The target is glutaredoxin from Gammaproteobacteria.

Target sequence: MAKIEIYTKHYCPHCKAAKHTLKRLGLTYREIEVSDNPTRLNEMKNRSQRRTVPQIFVGDHHVGGNDDLVASIRSGNFEQILERQGITHNAK

Starting nanobody binder, numbered sequentially along its chain: QLQLVESGGGLVQAGGSMRLSCAASGTISIIAMGWHRQAPGKQRELVAKILDEYEKYDDSVKGRFTISRDNTKNTVYLQMNSLKVEDTAVYYCAAADGFYGRPAYWGQGTQVTVSS

Predicted complex (target, then binder):
């Protein structure tokens, strides 16, 4: 079953903003905290090709960081990603 | 519980304008508000919804309809311009927990009739 995942660190304002946005959309997500976890940090780097947090995934689709999330919502692309990955929502 | 009361419907000629209002009262746990409509013989469908800076419109109304919210009155508005006969429907106010949440509260509906 597809799910929303977000990689985060401690003391990360963009991580807080991204989580806040997902909650306001009415979406549940799994947080993967990487501050003291090199294994999870390397996992994030391998999946996203990025070194920074946050990194947001919908199933296997890489959305990006907080700016990418906000842009995808405003363009309507995020709704398409949710549909393609089988996430239940009432965007339409 | 939350109550939603629509107003502003009625008869209007094609090309005209109309504004619908929806006042919310009761429990203040609802985050997103919007409008759906049901034309004769069709299913109820989203027209527009709003939460904070997020707005969404059905493609058939983009550029003609504008949703807005007055947080001081807990009221949402739907300004409908350049109305078409195809816009004829019962318009329902709806509220949901979250912008992509399923609507949990509905108004009684208000008829909008667009004549040619």
């Amino acid at each position: 079953m597809a799910k929303i995942e977000i990689y985060t660190k401690h003391y990360c304002p963009h991580c807080k903003a991204a989580k806040h946005t997902l909650k306001r959309l009415g979406l549940t997500y799994r947080e993967i905290e990487v501050s003291d976890n090199p294994t999870r940090l390397n996992e994030m780097k391998n999946r996203s090709q990025r070194r920074t947090v946050p990194q947001i995934f919908v199933g296997d689709h890489h959305v990006g960081g907080n700016d990418d999330l906000v842009a995808s919502i405003r363009s309507g692309n995020f709704e398409q990603i949710l549909e393609r990955q089988g996430i239940t929502h009432n965007a339409k | 519980q939350l109550q939603l009361v629509e107003s502003g419907g009625g008869l209007v000629q094609a090309g005209g304008s109309m504004r619908l209002s929806c006042a919310a009262s009761g429990t203040i746990s609802i985050i997103a508000m919007g409008w759906h409509r049901q034309a004769p013989g069709k299913q109820r469908e989203l027209v527009a919804k709003i939460l904070d800076e997020y707005e969404k419109y059905d493609d058939s109304v983009k550029g003609r309809f504008t949703i807005s919210r007055d947080n001081t009155k807990n009221t949402v508005y739907l300004q409908m311009n350049s109305l078409k006969v195809e816009d004829t429907a019962v318009y329902y106010c709806a509220a949901a927990d979250g912008f992509y949440g399923r609507p949990a509260y509905w108004g009684q509906g208000t008829q909008v009739t667009v004549s040619s």

All structures and binding changes here are computed predictions, not measurements.

## Mutant 1: R102G

Binder R102, in CDR3, rests against target N90. Is R102G predicted to strengthen or weaken binding?

Prediction: Neither; it stays about the same, and the starting design is kept. G102 makes no lasting contact, and binder K49 loses its hydrogen bond to the target's N90 backbone, so both interactions seem dispensable.

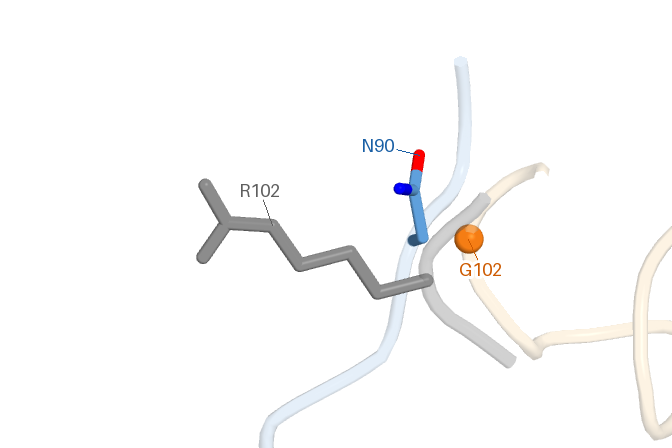
R102G beside target N90, with the old side chain gray, the new one orange and target residues blue. Here and below, any dashes link polar atoms that lie close in one sampled model; the description keeps to bonds found in a majority of the models.

## Mutant 2: G101R

Binder G101, in CDR3, grazes target L25 and N90. After G101R, does predicted binding go down?

Prediction: Yes, it goes down. The binder cannot be placed reliably, perhaps because arginine needs more room than this site offers.

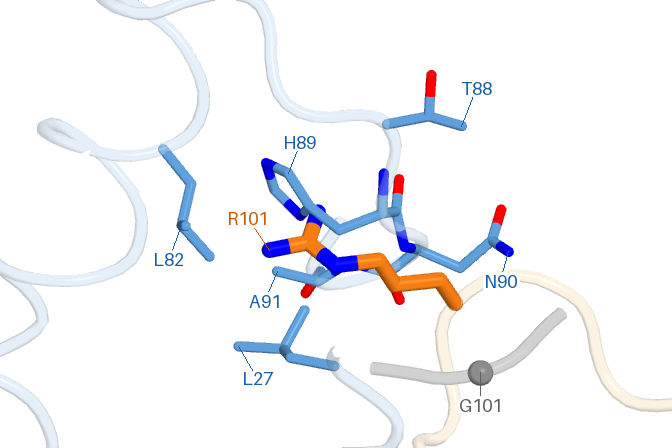
G101R overlaid on the earlier pose, near target L27, L82, H89 and N90.

## Mutant 3: F99I

Binder F99, in CDR3, lies against target L25 and forms backbone-to-backbone hydrogen bonds with R24 and L25. Does F99I reduce modelled binding?

Prediction: Yes, it reduces it. No dependable complex emerges. Isoleucine is hydrophobic too, but its branch near the backbone may disturb the pairing.

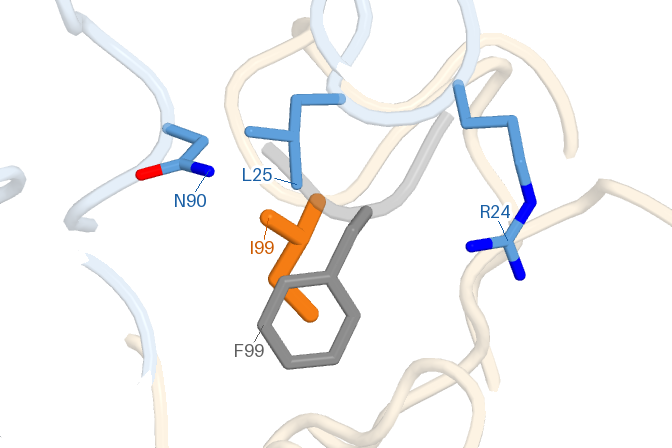
F99I with target R24, L25 and N90.

## Mutant 4: P103Y

Binder P103, in CDR3, sits against target N90. Suppose P103Y is present: is the nanobody expected to be a poorer binder?

Prediction: No, about as good as before, and the substitution is not kept. Y103 only brushes target N90, suggesting that proline's contact adds little.

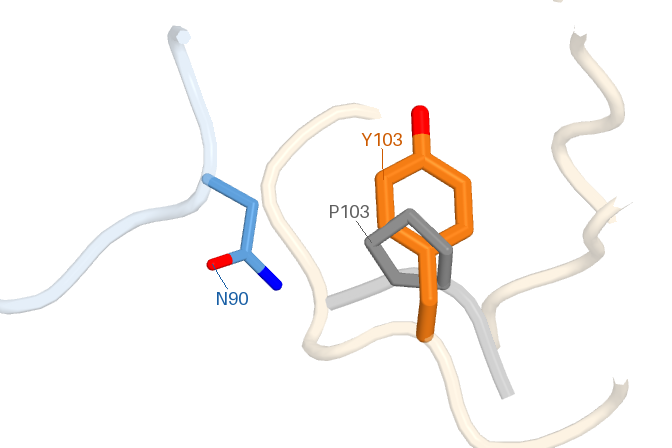
P103Y beside target N90.

## Mutant 5: F99T

Binder F99 pairs its CDR3 backbone with target R24 and L25 and leans on L25. If F99T is introduced, does predicted binding drop?

Prediction: Yes, it drops. The binding geometry becomes uncertain. Threonine, like isoleucine, branches early and lacks a ring, and either feature could be responsible.

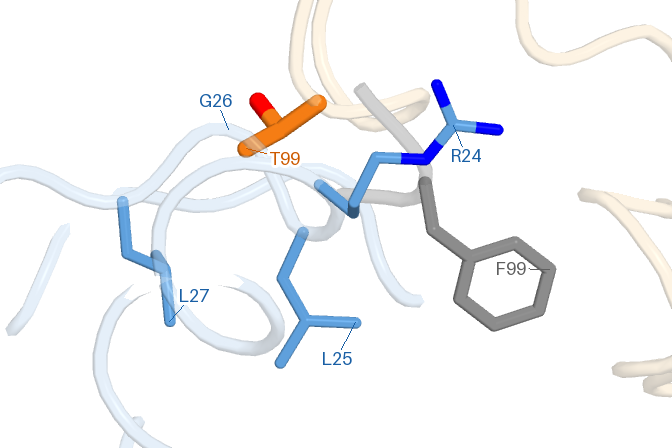
F99T overlaid on the earlier pose, near target R24, L25, G26 and L27.

## Mutant 6: Y100I

Binder Y100, in CDR3, nestles among target L25, L27, F78, E79 and L82, with backbone hydrogen bonds to L25 and N90. Is the target predicted to be bound less tightly after Y100I?

Prediction: Yes, less tightly. No clear placement is found; isoleucine is probably too short to fill this largely hydrophobic site.

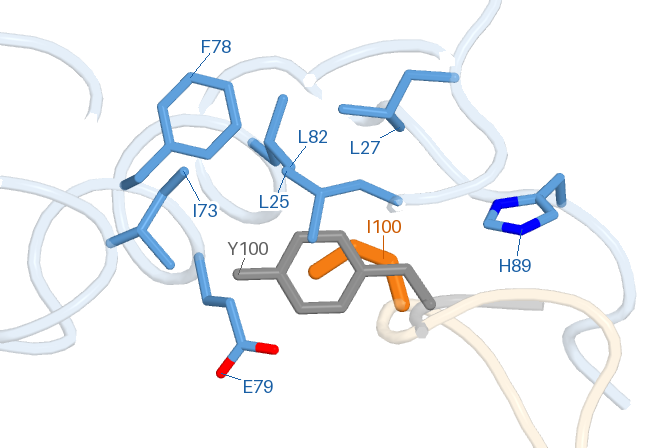
Y100I among target L25, L27, F78, E79 and L82.

## Mutant 7: L51D

Binder L51, in CDR2, presses against R24 on a target helix. Is L51D predicted to strengthen or weaken binding?

Prediction: To weaken it. The complex is poorly defined. Aspartate could attract arginine, but leucine's nonpolar packing appears more valuable.

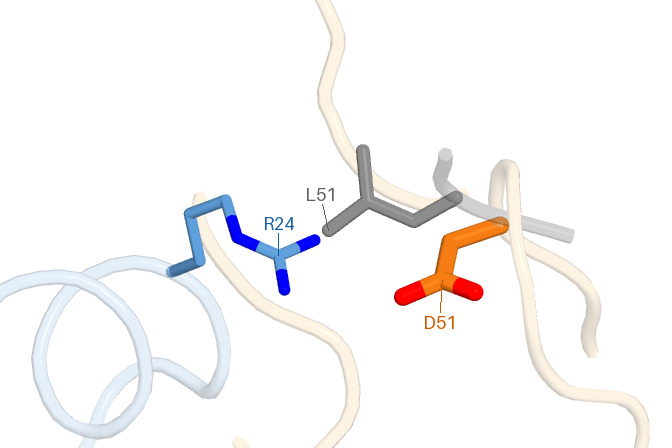
L51D beside target R24.

## Mutant 8: Y54F

Binder Y54, in CDR2, contacts I73 on a target helix. After Y54F, does computed binding go down?

Prediction: No, it goes up, making this the best design so far. F54 keeps target I73 and adds T21. Without its hydroxyl, the ring may settle more easily against nonpolar surface.

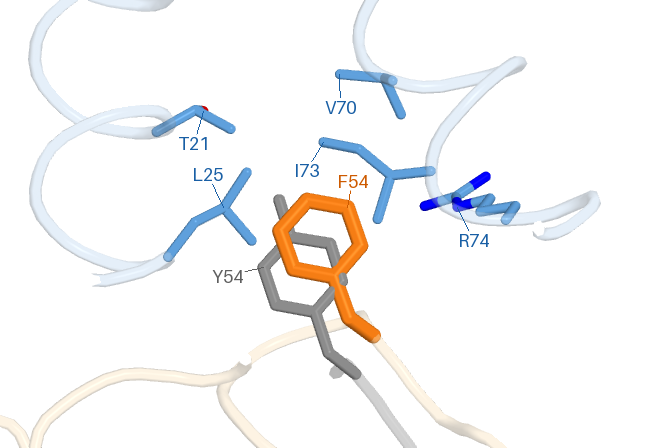
Y54F with target T21, L25, V70, I73 and R74.

## Mutant 9: G101R

With Y54F in place, binder G101 in CDR3 still skims target L25 and N90. Does G101R reduce predicted binding?

Prediction: Yes, sharply. The binder's position is again unclear, consistent with a need for glycine's small size or flexibility.

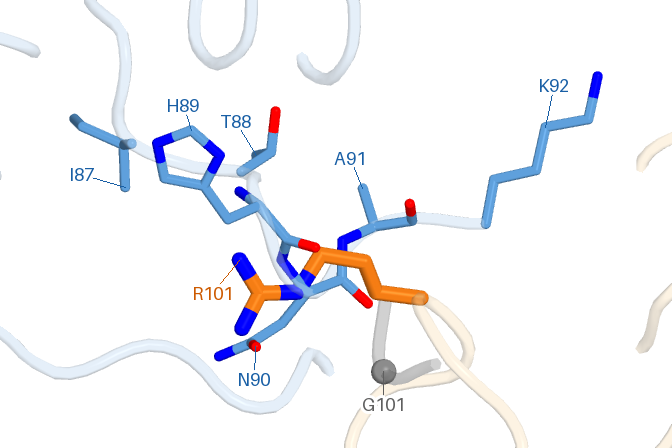
G101R overlaid on the earlier pose, near target H89, N90, A91 and K92.

## Mutant 10: K49E

Binder K49, in CDR2, has no consistent target contact in the best design so far. Suppose K49E is present: is a poorer binder expected?

Prediction: Yes, a far poorer one. No reliable arrangement emerges, and direct contacts do not explain the loss. Repulsion from target E79 is one possibility.

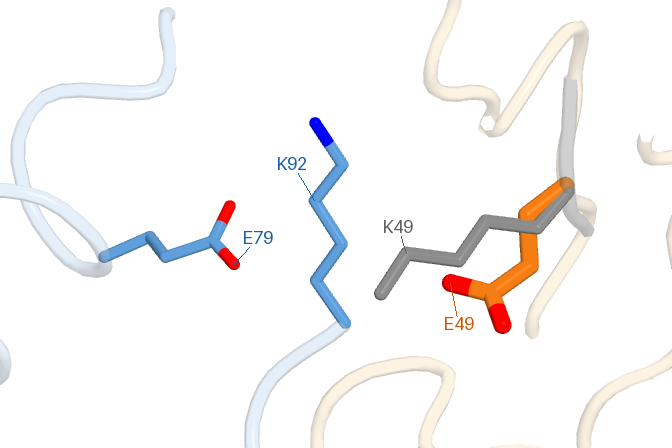
K49E overlaid on the earlier pose, near target E79 and K92.

## Mutant 11: K56Y

Binder K56, in CDR2, forms a salt bridge with target E79. If K56Y is introduced, does modelled binding fall?

Prediction: Yes, it falls. Y56 merely grazes target K92, and the lost charge pair is the likely cost.

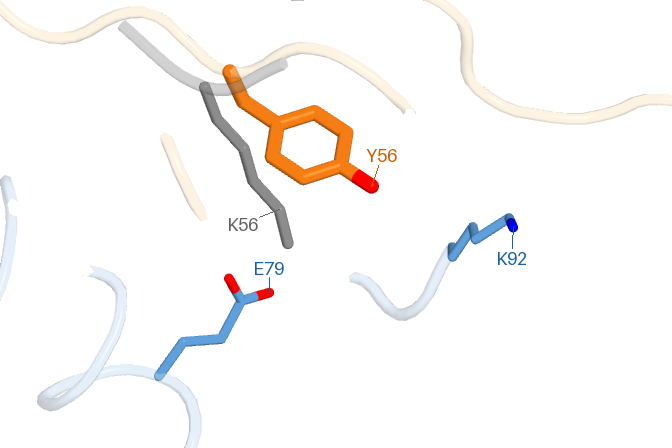
K56Y with target E79 and K92.

## Mutant 12: Y100I

Binder Y100, in CDR3, now contacts target L25, L27, F78, E79, L82 and A91, and pairs with the L25 backbone. Is the target expected to be bound less tightly after Y100I?

Prediction: Yes, much less tightly. Placement is uncertain once more, suggesting that Y54F cannot compensate for losing this ring.

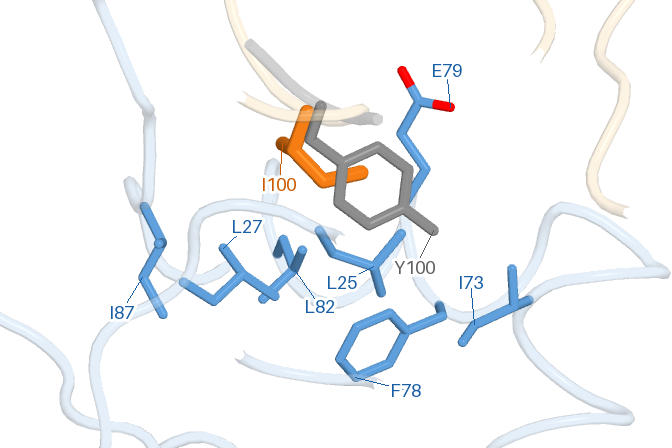
Y100I among target L25, L27, F78, E79 and L82.

## Mutant 13: G98T

Binder G98, in CDR3, makes only glancing contact with target R24, L25 and G26. Is G98T predicted to strengthen or weaken binding?

Prediction: To strengthen it, so Y54F/G98T becomes the best design so far. T98 sits against target L25 and G26, probably filling space where the helix gives way to a loop.

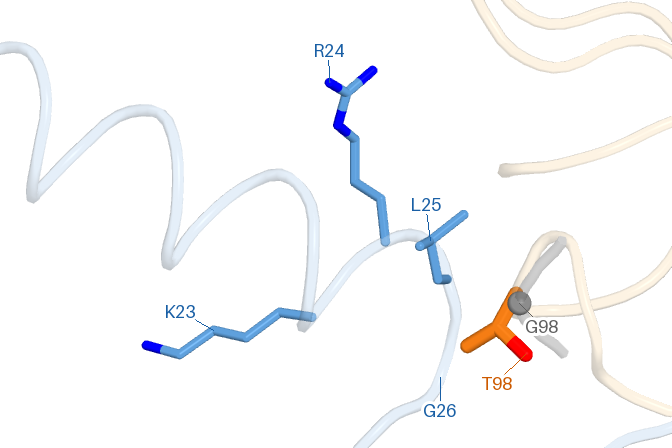
G98T with target K23, R24, L25 and G26.

## Mutant 14: G101R

In Y54F/G98T, binder G101 in CDR3 still brushes target L25 and N90. After G101R, does predicted binding go down?

Prediction: Yes, steeply. The complex is uncertain in this background too, so the problem likely belongs to the position itself.

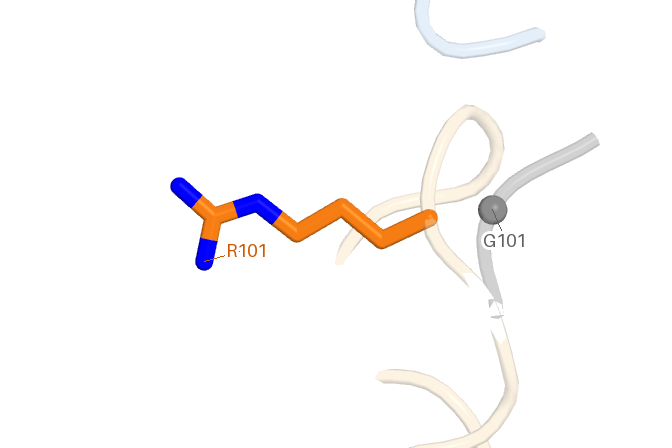
G101R overlaid on the earlier pose, with no target residue close enough to draw.

## Mutant 15: L51E

Binder L51, in CDR2, still leans on target R24. Does L51E reduce computed binding?

Prediction: Yes, greatly. No convincing fit is found. Glutamate reaches farther than aspartate yet also loses, suggesting that a negative charge is a poor trade for hydrophobic packing here.

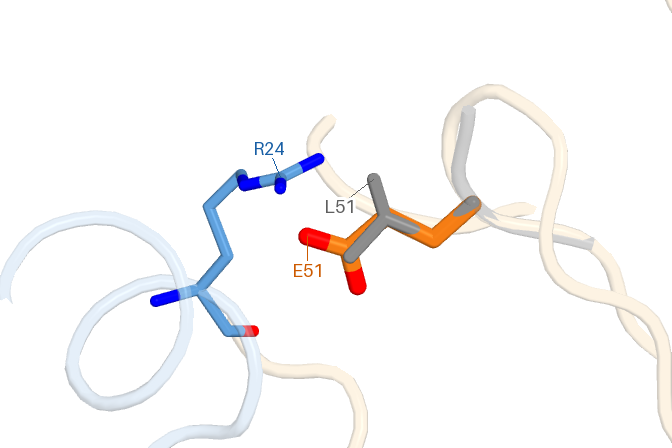
L51E overlaid on the earlier pose, beside target R24.

## Mutant 16: F54V

Binder F54, in CDR2, now touches target T21, I73 and R74. Suppose F54V is present: is a poorer binder predicted?

Prediction: Yes, a far poorer one. V54 retains only target I73, while binder T98 loses its packing against target L25, and binder Y100 against target F78 and E79. The ring may help seat the wider interface.

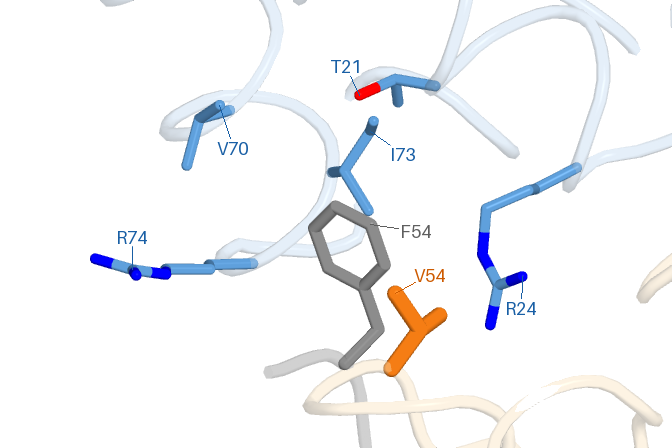
F54V with target T21, R24, V70, I73 and R74.

## Mutant 17: E53W

Binder E53, in CDR2, just reaches target R74. If E53W is introduced, does predicted binding go down?

Prediction: No, it goes up, and the substitution is kept. W53 covers target V70, I73 and R74. Binder F54 shifts from target I73 and R74 to R24 and L25, and binder T98 loses its packing against target L25. The broad indole probably suits this partly hydrophobic helix face better than glutamate does.

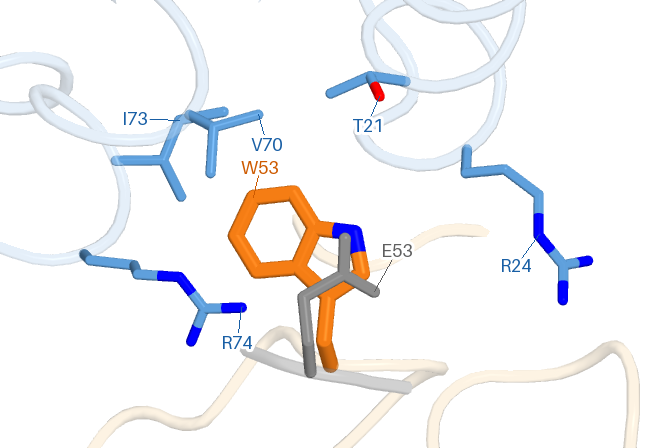
E53W with target T21, R24, V70, I73 and R74.

## What the predictions favor

The best design overall is E53W/Y54F/G98T, predicted to bind far better than the start.

Final sequence: QLQLVESGGGLVQAGGSMRLSCAASGTISIIAMGWHRQAPGKQRELVAKILDWFEKYDDSVKGRFTISRDNTKNTVYLQMNSLKVEDTAVYYCAAADTFYGRPAYWGQGTQVTVSS

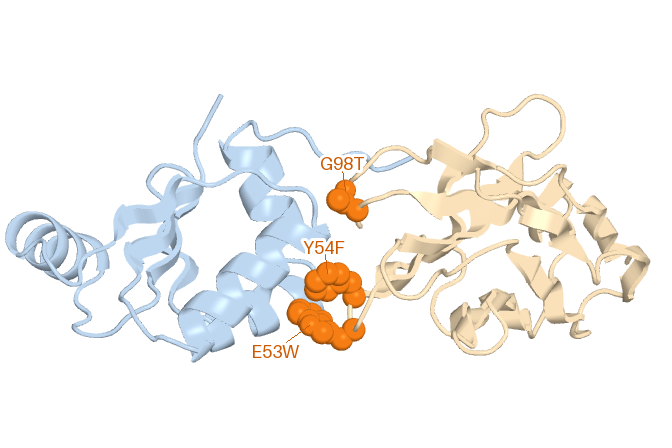
The final complex, with the target pale blue, the binder pale orange and the E53W/Y54F/G98T side chains as orange spheres.

In the binder's CDR3, the predictions favor aromatic F99 and Y100, which pair with the target backbone at R24, L25 and N90 while the tyrosine lies among target L25, L27, E79 and L82. Beside them, they favor threonine over glycine at 98, and glycine over arginine at 101. Binder positions 102 and 103 tolerate the substitutions tried.

In CDR2, they favor tryptophan at 53 and phenylalanine at 54 against the target's helices. Hydrophobic L51 packs beside target R24, which also forms a salt bridge with binder D52, a position left untested. Lysine is preferred at binder 49 and at 56, where it pairs with target E79.

The predictions argue against replacing the binder's rings at 54, 99 or 100 with small branched side chains, placing acids at 49 or 51, removing the charge at 56, or putting arginine at 101.